User: The target is the transcriptional antiterminator Rof from Burkholderiales, possibly just one domain of it: MTSKAAQYSPIGCEFHDRLEDLATVRRPAQIHYRDADGMPQQRTATISDVYSRGGAEYLTLRTGETLRLDQLVEVDGAKLADYQETRSRSDA

The starting nanobody, numbered sequentially along its chain, is: QVQLQESGGGLVQAGGSLRLSCAASGNFFSIFVMGWYRQAPGKERELVASITDNGITNYADSVKGRFTISRDNAKNTVYLQMNSLKPEDTAVYYCAATDKPIEIGKGFDPSNMDYWGQGTQVTVSS

In silico complex, binder last:
């Protein structure tokens, strides 16, 4: 019996659109993320799909591995925190 | 809900070829990843090759260039073509599958696979 360790936090729409674009063009991207143990990781990989399941959103890498979108830290220099932050410090 | 049956194992001379098949039955439309694992005497079970539902393949370094995994969705079957076989390829080969995403960082550890076949023996003689 496995459930998600933490409640999923939706990511910002612009960052999501970036991921969908990358999945469409299928070019390698530099991905910084936290693995299942919480450890920072970095790799070059191609995104093959972006999808929703169980109230959360995921991507699948061309290796076959999957990650929840809120595990992302940075993709091709674009930091997730900056895009979630269209509201980060309340527009101040 | 998925049952896996391997076939195609046996005895083969070094340098020879074998083709393993893994037929999936049951709720096979939910299969996300299928893979071949092997376990030699006294060793841990290890990934040999894997293939995703959209055709992405991975190979262990020890078999890259010699083994090819492929998938026939019409037959719900995954194949492992093994060429240039070596005595160190001797092992029980297992087909495995999951209907869940393989979490990043976990890789293709056997604990991430939900369904397993019973195994087929491959023996490569000198």
């Amino acid at each position: 019996m496995t459930s998600k360790a933490a409640q999923y936090s939706p990511i910002g729409c612009e960052f999501h659109d970036r991921l969908e674009d990358l999945a469409t063009v299928r070019r390698p991207a530099q991905i910084h993320y936290r693995d299942a143990d919480g450890m920072p990781q970095q790799r070059t990989a191609t995104i093959s799909d972006v999808y929703s399941r169980g109230g959360a959103e995921y991507l699948t890498l061309r290796t076959g591995e999957t990650l929840r979108l809120d595990q992302l830290v940075e993709v091709d220099g674009a930091k997730l925190a900056d895009y979630q932050e269209t509201r980060s410090r309340s527009d101040a | 809900q998925v049952q896996l049956q391997e076939s195609g194992g046996g005895l083969v001379q070094a340098g020879g070829s074998l083709r393993l098949s893994c037929a999936a039955s049951g709720n096979f439309f939910s299969i996300f990843v299928m893979g071949w694992y092997r376990q030699a005497p006294g060793k841990e079970r290890e990934l040999v090759a894997s293939i995703t539902d959209n055709g992405i393949t991975n190979y262990a370094d020890s078999v890259k260039g010699r083994f090819t995994i492929s998938r026939d969705n019409a037959k719900n079957t995954v194949y492992l073509q093994m060429n240039s076989l070596k005595p160190e390829d001797t092992a029980v080969y297992y087909c495995a599958a999951t209907d869940k995403p393989i979490e990043i960082g976990k890789g293709f550890d056997p604990s991430n696979m939900d369904y397993w076949g019973q195994g087929t023996q491959v023996t490569v003689s000198s």

Expert: Every structure and outcome here reflects how a prediction model sees the interface, and none comes from an experiment.

User: What does p.Gly105Gln, in the binder's CDR3, do?

Expert: Gly105 has no assignable partner, because the starting design is not docked reliably. Computed binding goes down. The glutamine variant's placement is also uncertain, so contacts cannot explain the drop. The starting design remains the template, meaning the best design so far, on which each step builds.

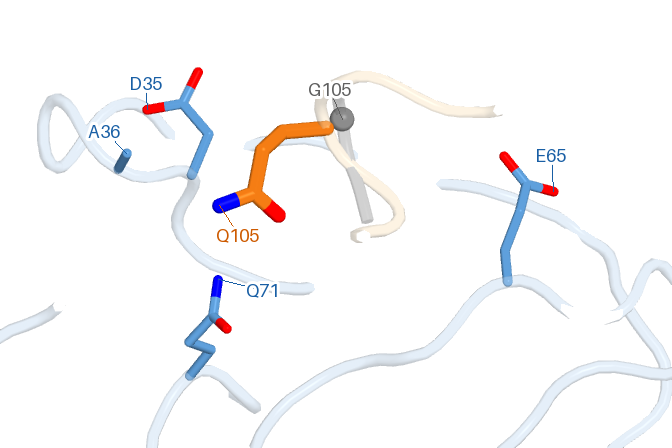
The p.Gly105Gln site, with the old residue in gray, the new in orange, and target Asp35, Ala36, Glu65 and Gln71 in blue. These views use one predicted model apiece and draw its polar contacts as dashes; the description keeps to bonds found in a majority of the models.

User: And p.Ile102Ser, in the same loop?

Expert: Ile102's contacts are likewise unknown. With serine, computed binding goes down, and the docking stays unresolved.

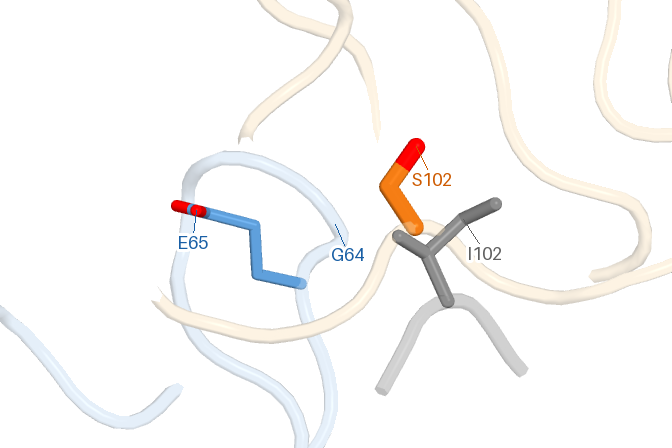
The p.Ile102Ser site with target Gly64 and Glu65.

User: What about p.Ile104Asn?

Expert: This CDR3 isoleucine has no dependable contacts either. Swapping it for a polar amide sends computed binding down, with no trustworthy structure to say why.

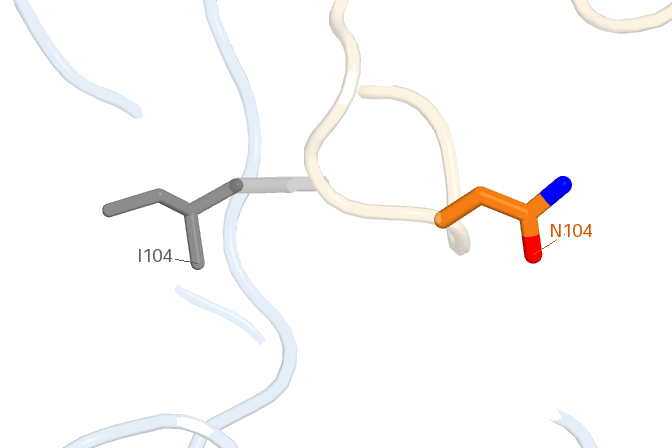
The p.Ile104Asn site, with the old binder overlaid on the new pose.

User: How does p.Glu103Val fare?

Expert: What Glu103 touches from CDR3 is unclear. Computed binding goes down when valine replaces the acid, and the binder still finds no settled position.

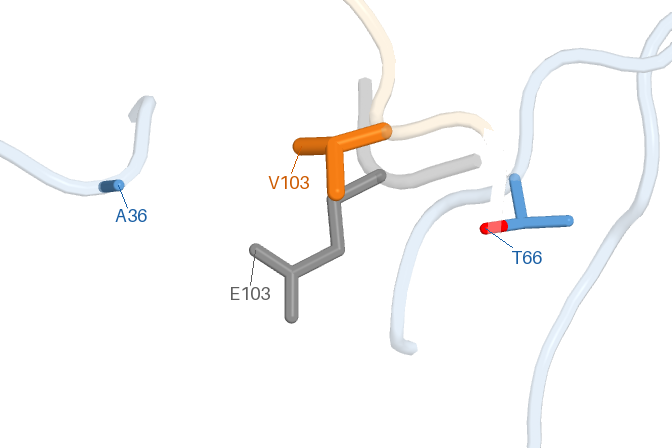
The p.Glu103Val site with target Ala36 and Thr66.

User: And p.Lys106Phe?

Expert: Lys106, also in CDR3, has no identifiable partner. The aromatic replacement takes computed binding down, and the complex remains too uncertain to interpret.

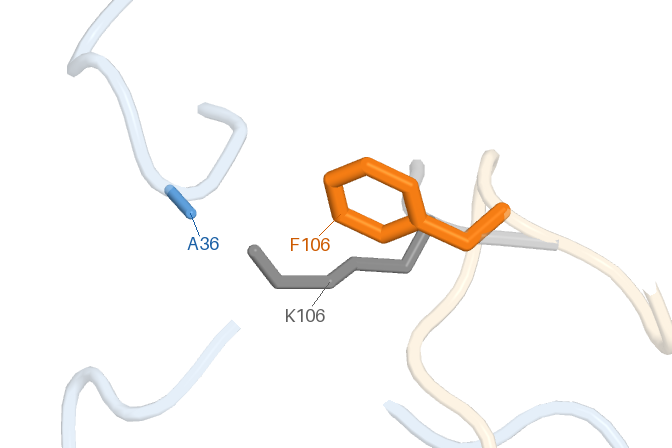
The p.Lys106Phe site with target Ala36.

User: What happens with p.Phe108Tyr?

Expert: Phe108 in CDR3 cannot be placed against the target with confidence. Computed binding goes up, and this variant becomes the template. A credible pose appears, with Tyr108 resting on target Thr63 and Gly64 and hydrogen bonding to the Thr63 backbone. Tyrosine adds only a hydroxyl, so that bond probably helps anchor the loop.

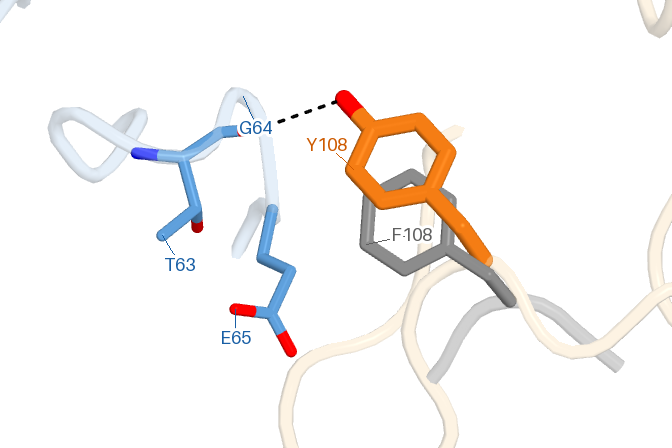
The p.Phe108Tyr site with target Thr63, Gly64 and Glu65.

User: What does p.Gly105Gln do on this template?

Expert: The Gly105 backbone now hydrogen bonds to target Glu65. Computed binding goes down, so glycine stays. With glutamine the docking becomes unreliable again, perhaps because the loop needs glycine's small size or backbone freedom.

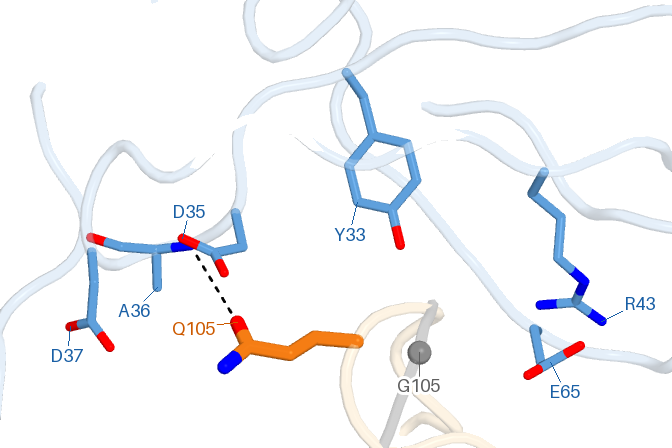
The p.Gly105Gln site with target residues including Tyr33, Arg43 and Glu65.

User: And p.Phe29Pro, in CDR1?

Expert: Phe29 makes no consistent contact with the target. Computed binding goes up sharply, and the substitution joins the template. Pro29 has no steady partner either, but the interface shifts: binder Phe32 meets target Arg53, while binder Asp53 hydrogen bonds to target Tyr51 and binder Asn54 leans on that ring. Binder Ile102 and Ile104 each give up a backbone hydrogen bond to target Thr66. The effect looks indirect, with proline possibly shaping CDR1 so that it and CDR2 seat better.

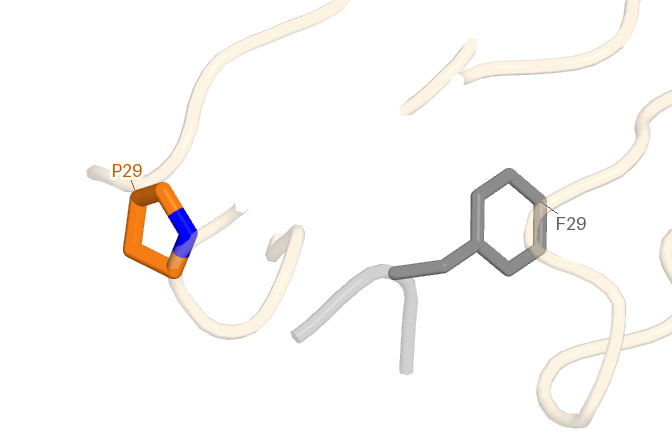
The p.Phe29Pro site, with the old binder overlaid on the new pose.

User: What comes of p.Tyr108Ile?

Expert: Tyr108 lies against target Thr63 and bonds to its backbone. Computed binding goes far down. Isoleucine touches target Thr63 and Gly64 but cannot supply the hydrogen bond, and CDR2 loses its links to target Tyr51 and Thr60. Since phenylalanine also does worse than tyrosine, the hydroxyl probably matters more than hydrophobic bulk.

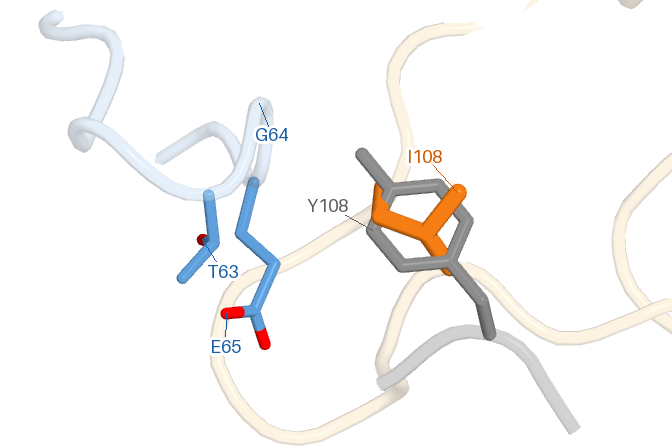
The p.Tyr108Ile site with target Thr63, Gly64 and Glu65.

User: How about p.Phe32Glu?

Expert: Phe32, in CDR1, sits against target Arg53. This step brings computed binding down. Glu32 forms a salt bridge with the arginine, but CDR2 contacts with target Tyr51 and Gly64 disappear. The ring may support the neighboring loop in a way that a charge pair cannot.

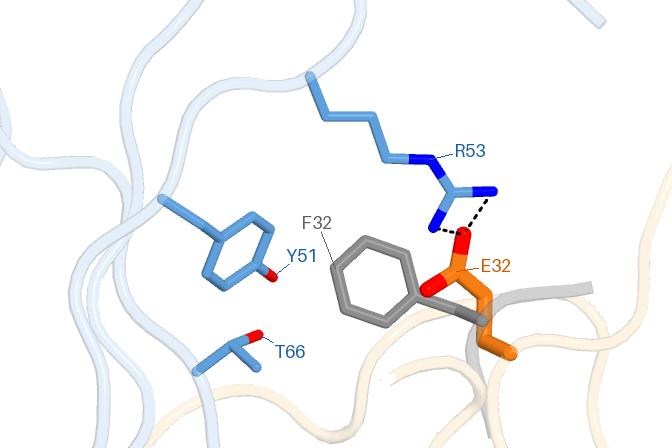
The p.Phe32Glu site with target Tyr51, Arg53 and Thr66.

User: And p.Ile102Ser on the current template?

Expert: Ile102 touches target Glu65 and pairs backbone to backbone with target Thr66. Computed binding goes down steeply. Serine keeps the backbone bond but loses the packing, which suggests that the larger nonpolar side chain contributes in its own right.

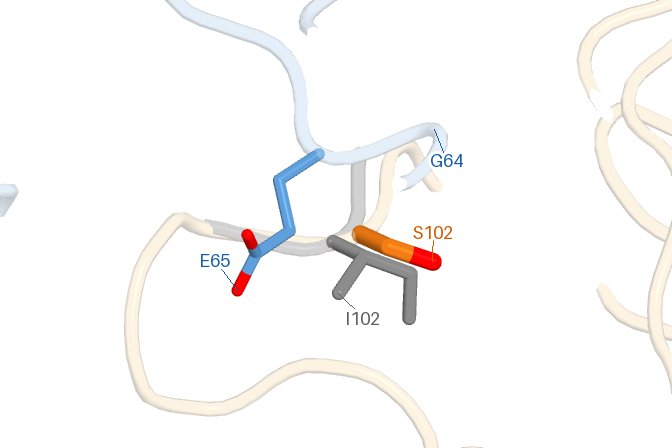
The p.Ile102Ser site with target Gly64 and Glu65.

User: What does p.Ser30Trp do?

Expert: Ser30, in CDR1, hydrogen bonds to target Arg53 through both backbone and side chain. Computed binding stays about level, and the template keeps serine. Tryptophan lies against the arginine instead, so packing may roughly repay the lost bonds. Elsewhere, binder Ile56 reaches target Gly64 as binder Asn58 leaves target Thr63.

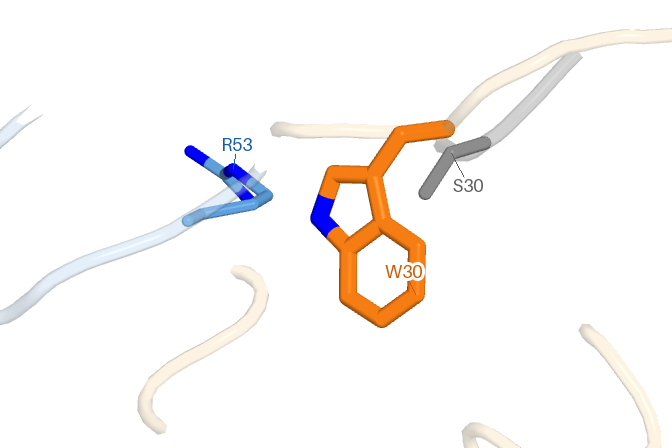
The p.Ser30Trp site with target Arg53.

User: And p.Thr52Ala, in CDR2?

Expert: Thr52 nestles against target Gly64. Computed binding goes down by a wide margin. Alanine makes no lasting contact, and its neighbors Asp53 and Asn54 lose their hydrogen bonds to target Tyr51 and Thr60, respectively. Threonine probably fills the space beside the glycine and positions the rest of CDR2.

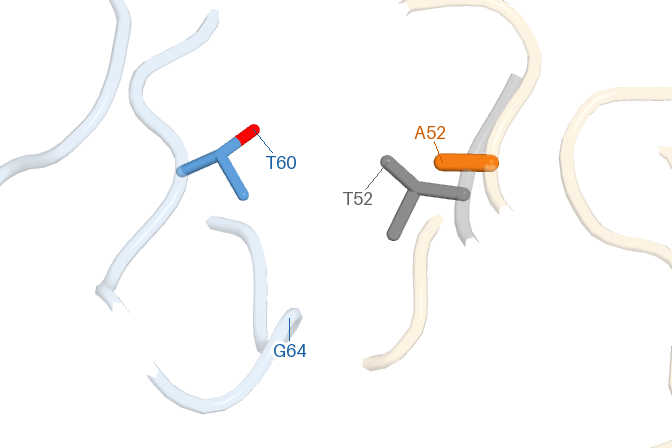
The p.Thr52Ala site with target Thr60 and Gly64.

User: What about p.Asn54Asp?

Expert: Asn54 hydrogen bonds to target Asp49 and Thr60 and contacts target Tyr51. With aspartate, computed binding goes down. The shape is similar, but a hydrogen bond donor gives way to a negative charge close to Asp49. Repulsion is the likely cause, and nearby CDR2 contacts with target Ser48, Tyr51 and Gly64 are lost too.

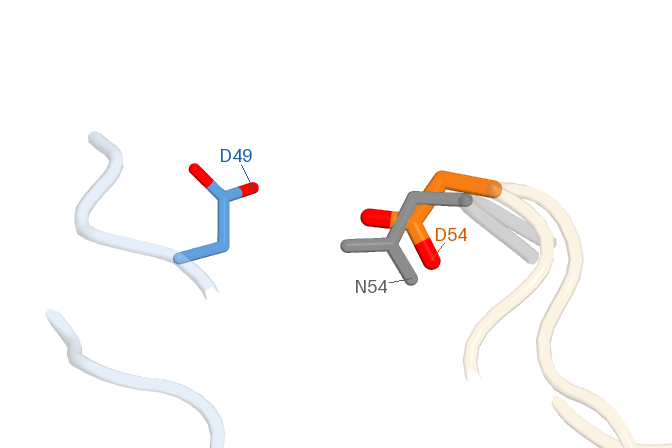
The p.Asn54Asp site with target Asp49, the old binder overlaid on the new pose.

User: How does p.Asp53Thr turn out?

Expert: Binder Asp53 forms a salt bridge with target Arg53 and a hydrogen bond with target Tyr51. The substitution moves computed binding down. Threonine holds neither partner, presumably because it lacks the carboxylate's charge and reach.

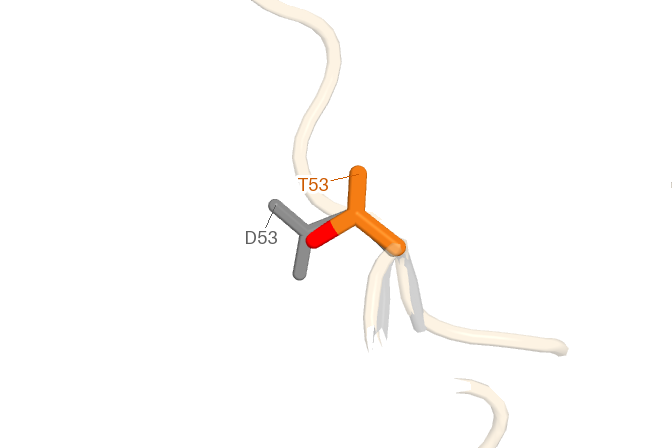
The p.Asp53Thr site, with the old binder overlaid on the new pose.

User: And p.Ile104Pro, in CDR3?

Expert: Ile104 sits among target Tyr33, Arg43, Leu61, Glu65 and Leu67, with its backbone hydrogen bonded to Tyr33. Computed binding goes up, making this the template. Proline gives up that bond and the Arg43 contact but keeps the other packing. Binder Asp53, Ile56 and Glu103 gain packing against target Tyr51, Gly64 and Asp35, respectively, while binder Ile102 comes off target Glu65. The ring may stiffen the loop while still suiting this largely hydrophobic patch.

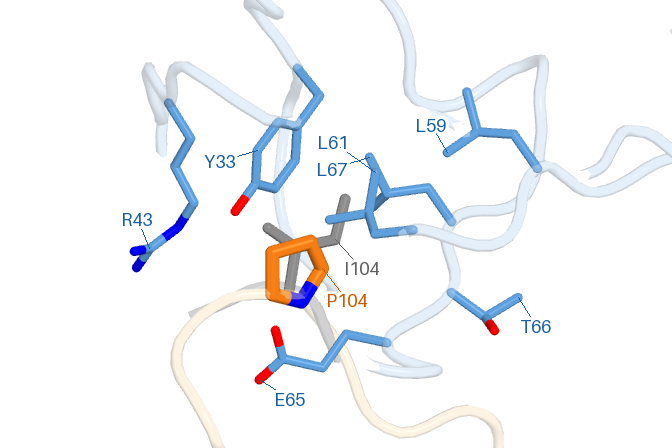
The p.Ile104Pro site with target residues including Tyr33, Arg43, Leu61, Glu65 and Leu67.

User: What does p.Lys106Arg do?

Expert: Lys106 only grazes target Glu65. Computed binding is essentially unchanged, so the template keeps lysine. Arginine forms a salt bridge with target Asp37, but the cost of shedding water and fixing a flexible side chain may cancel the benefit.

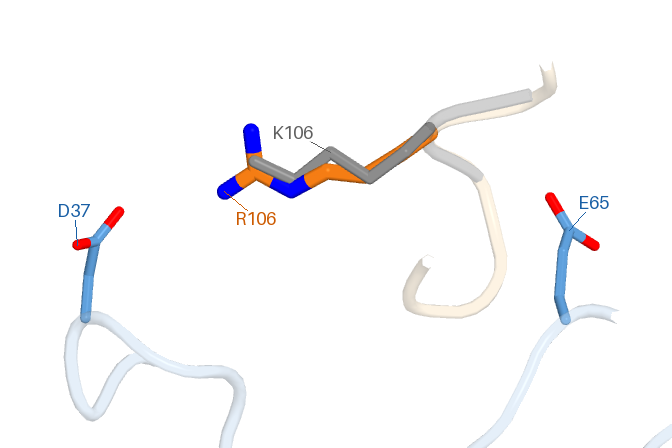
The p.Lys106Arg site with target Asp37 and Glu65.

User: Which design is best overall?

Expert: It is p.Phe29Pro/p.Ile104Pro/p.Phe108Tyr, with a confidently predicted interface and computed binding far above the start: QVQLQESGGGLVQAGGSLRLSCAASGNFPSIFVMGWYRQAPGKERELVASITDNGITNYADSVKGRFTISRDNAKNTVYLQMNSLKPEDTAVYYCAATDKPIEPGKGYDPSNMDYWGQGTQVTVSS

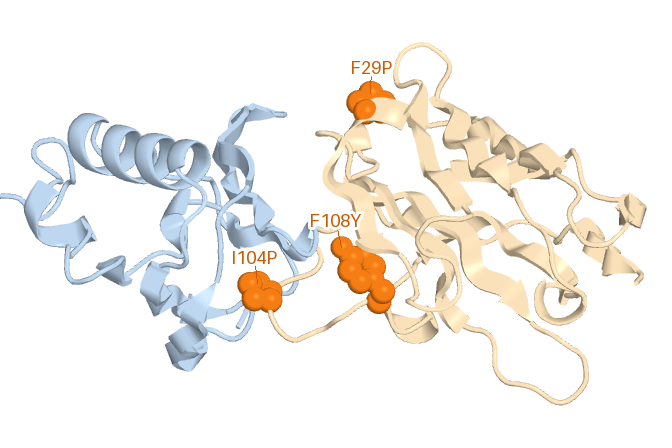
The whole final complex, with the target in pale blue, the binder in pale orange, and side chains that differ from the start as orange spheres.

User: What does this target want from a binder?

Expert: The predictions favor a grip shared among the three loops. In CDR3, they favor tyrosine at 108 for its bond to the target Thr63 backbone, and proline at 104 against target Tyr33, Leu61 and Leu67. Gly105 and Gly107 offer their backbones to target Glu65, Ile102 pairs with target Thr66, and Glu103 bonds to target Ala36 and Gln71.

In CDR2, they favor threonine at 52 against target Gly64, an acid at 53 for target Tyr51 and Arg53, and a neutral amide at 54 for target Asp49 and Thr60, with Ile56 packing alongside. In CDR1, they favor an aromatic ring at 32 against target Arg53 and Tyr58, and proline at 29, which seems to help indirectly.

They argue against a negative charge beside target Asp49, smaller side chains at binder positions 52 and 102, glutamine at 105, and losing the hydroxyl at 108. A new salt bridge alone does not ensure better computed binding, especially when it comes at the expense of CDR2's hold on target Tyr51.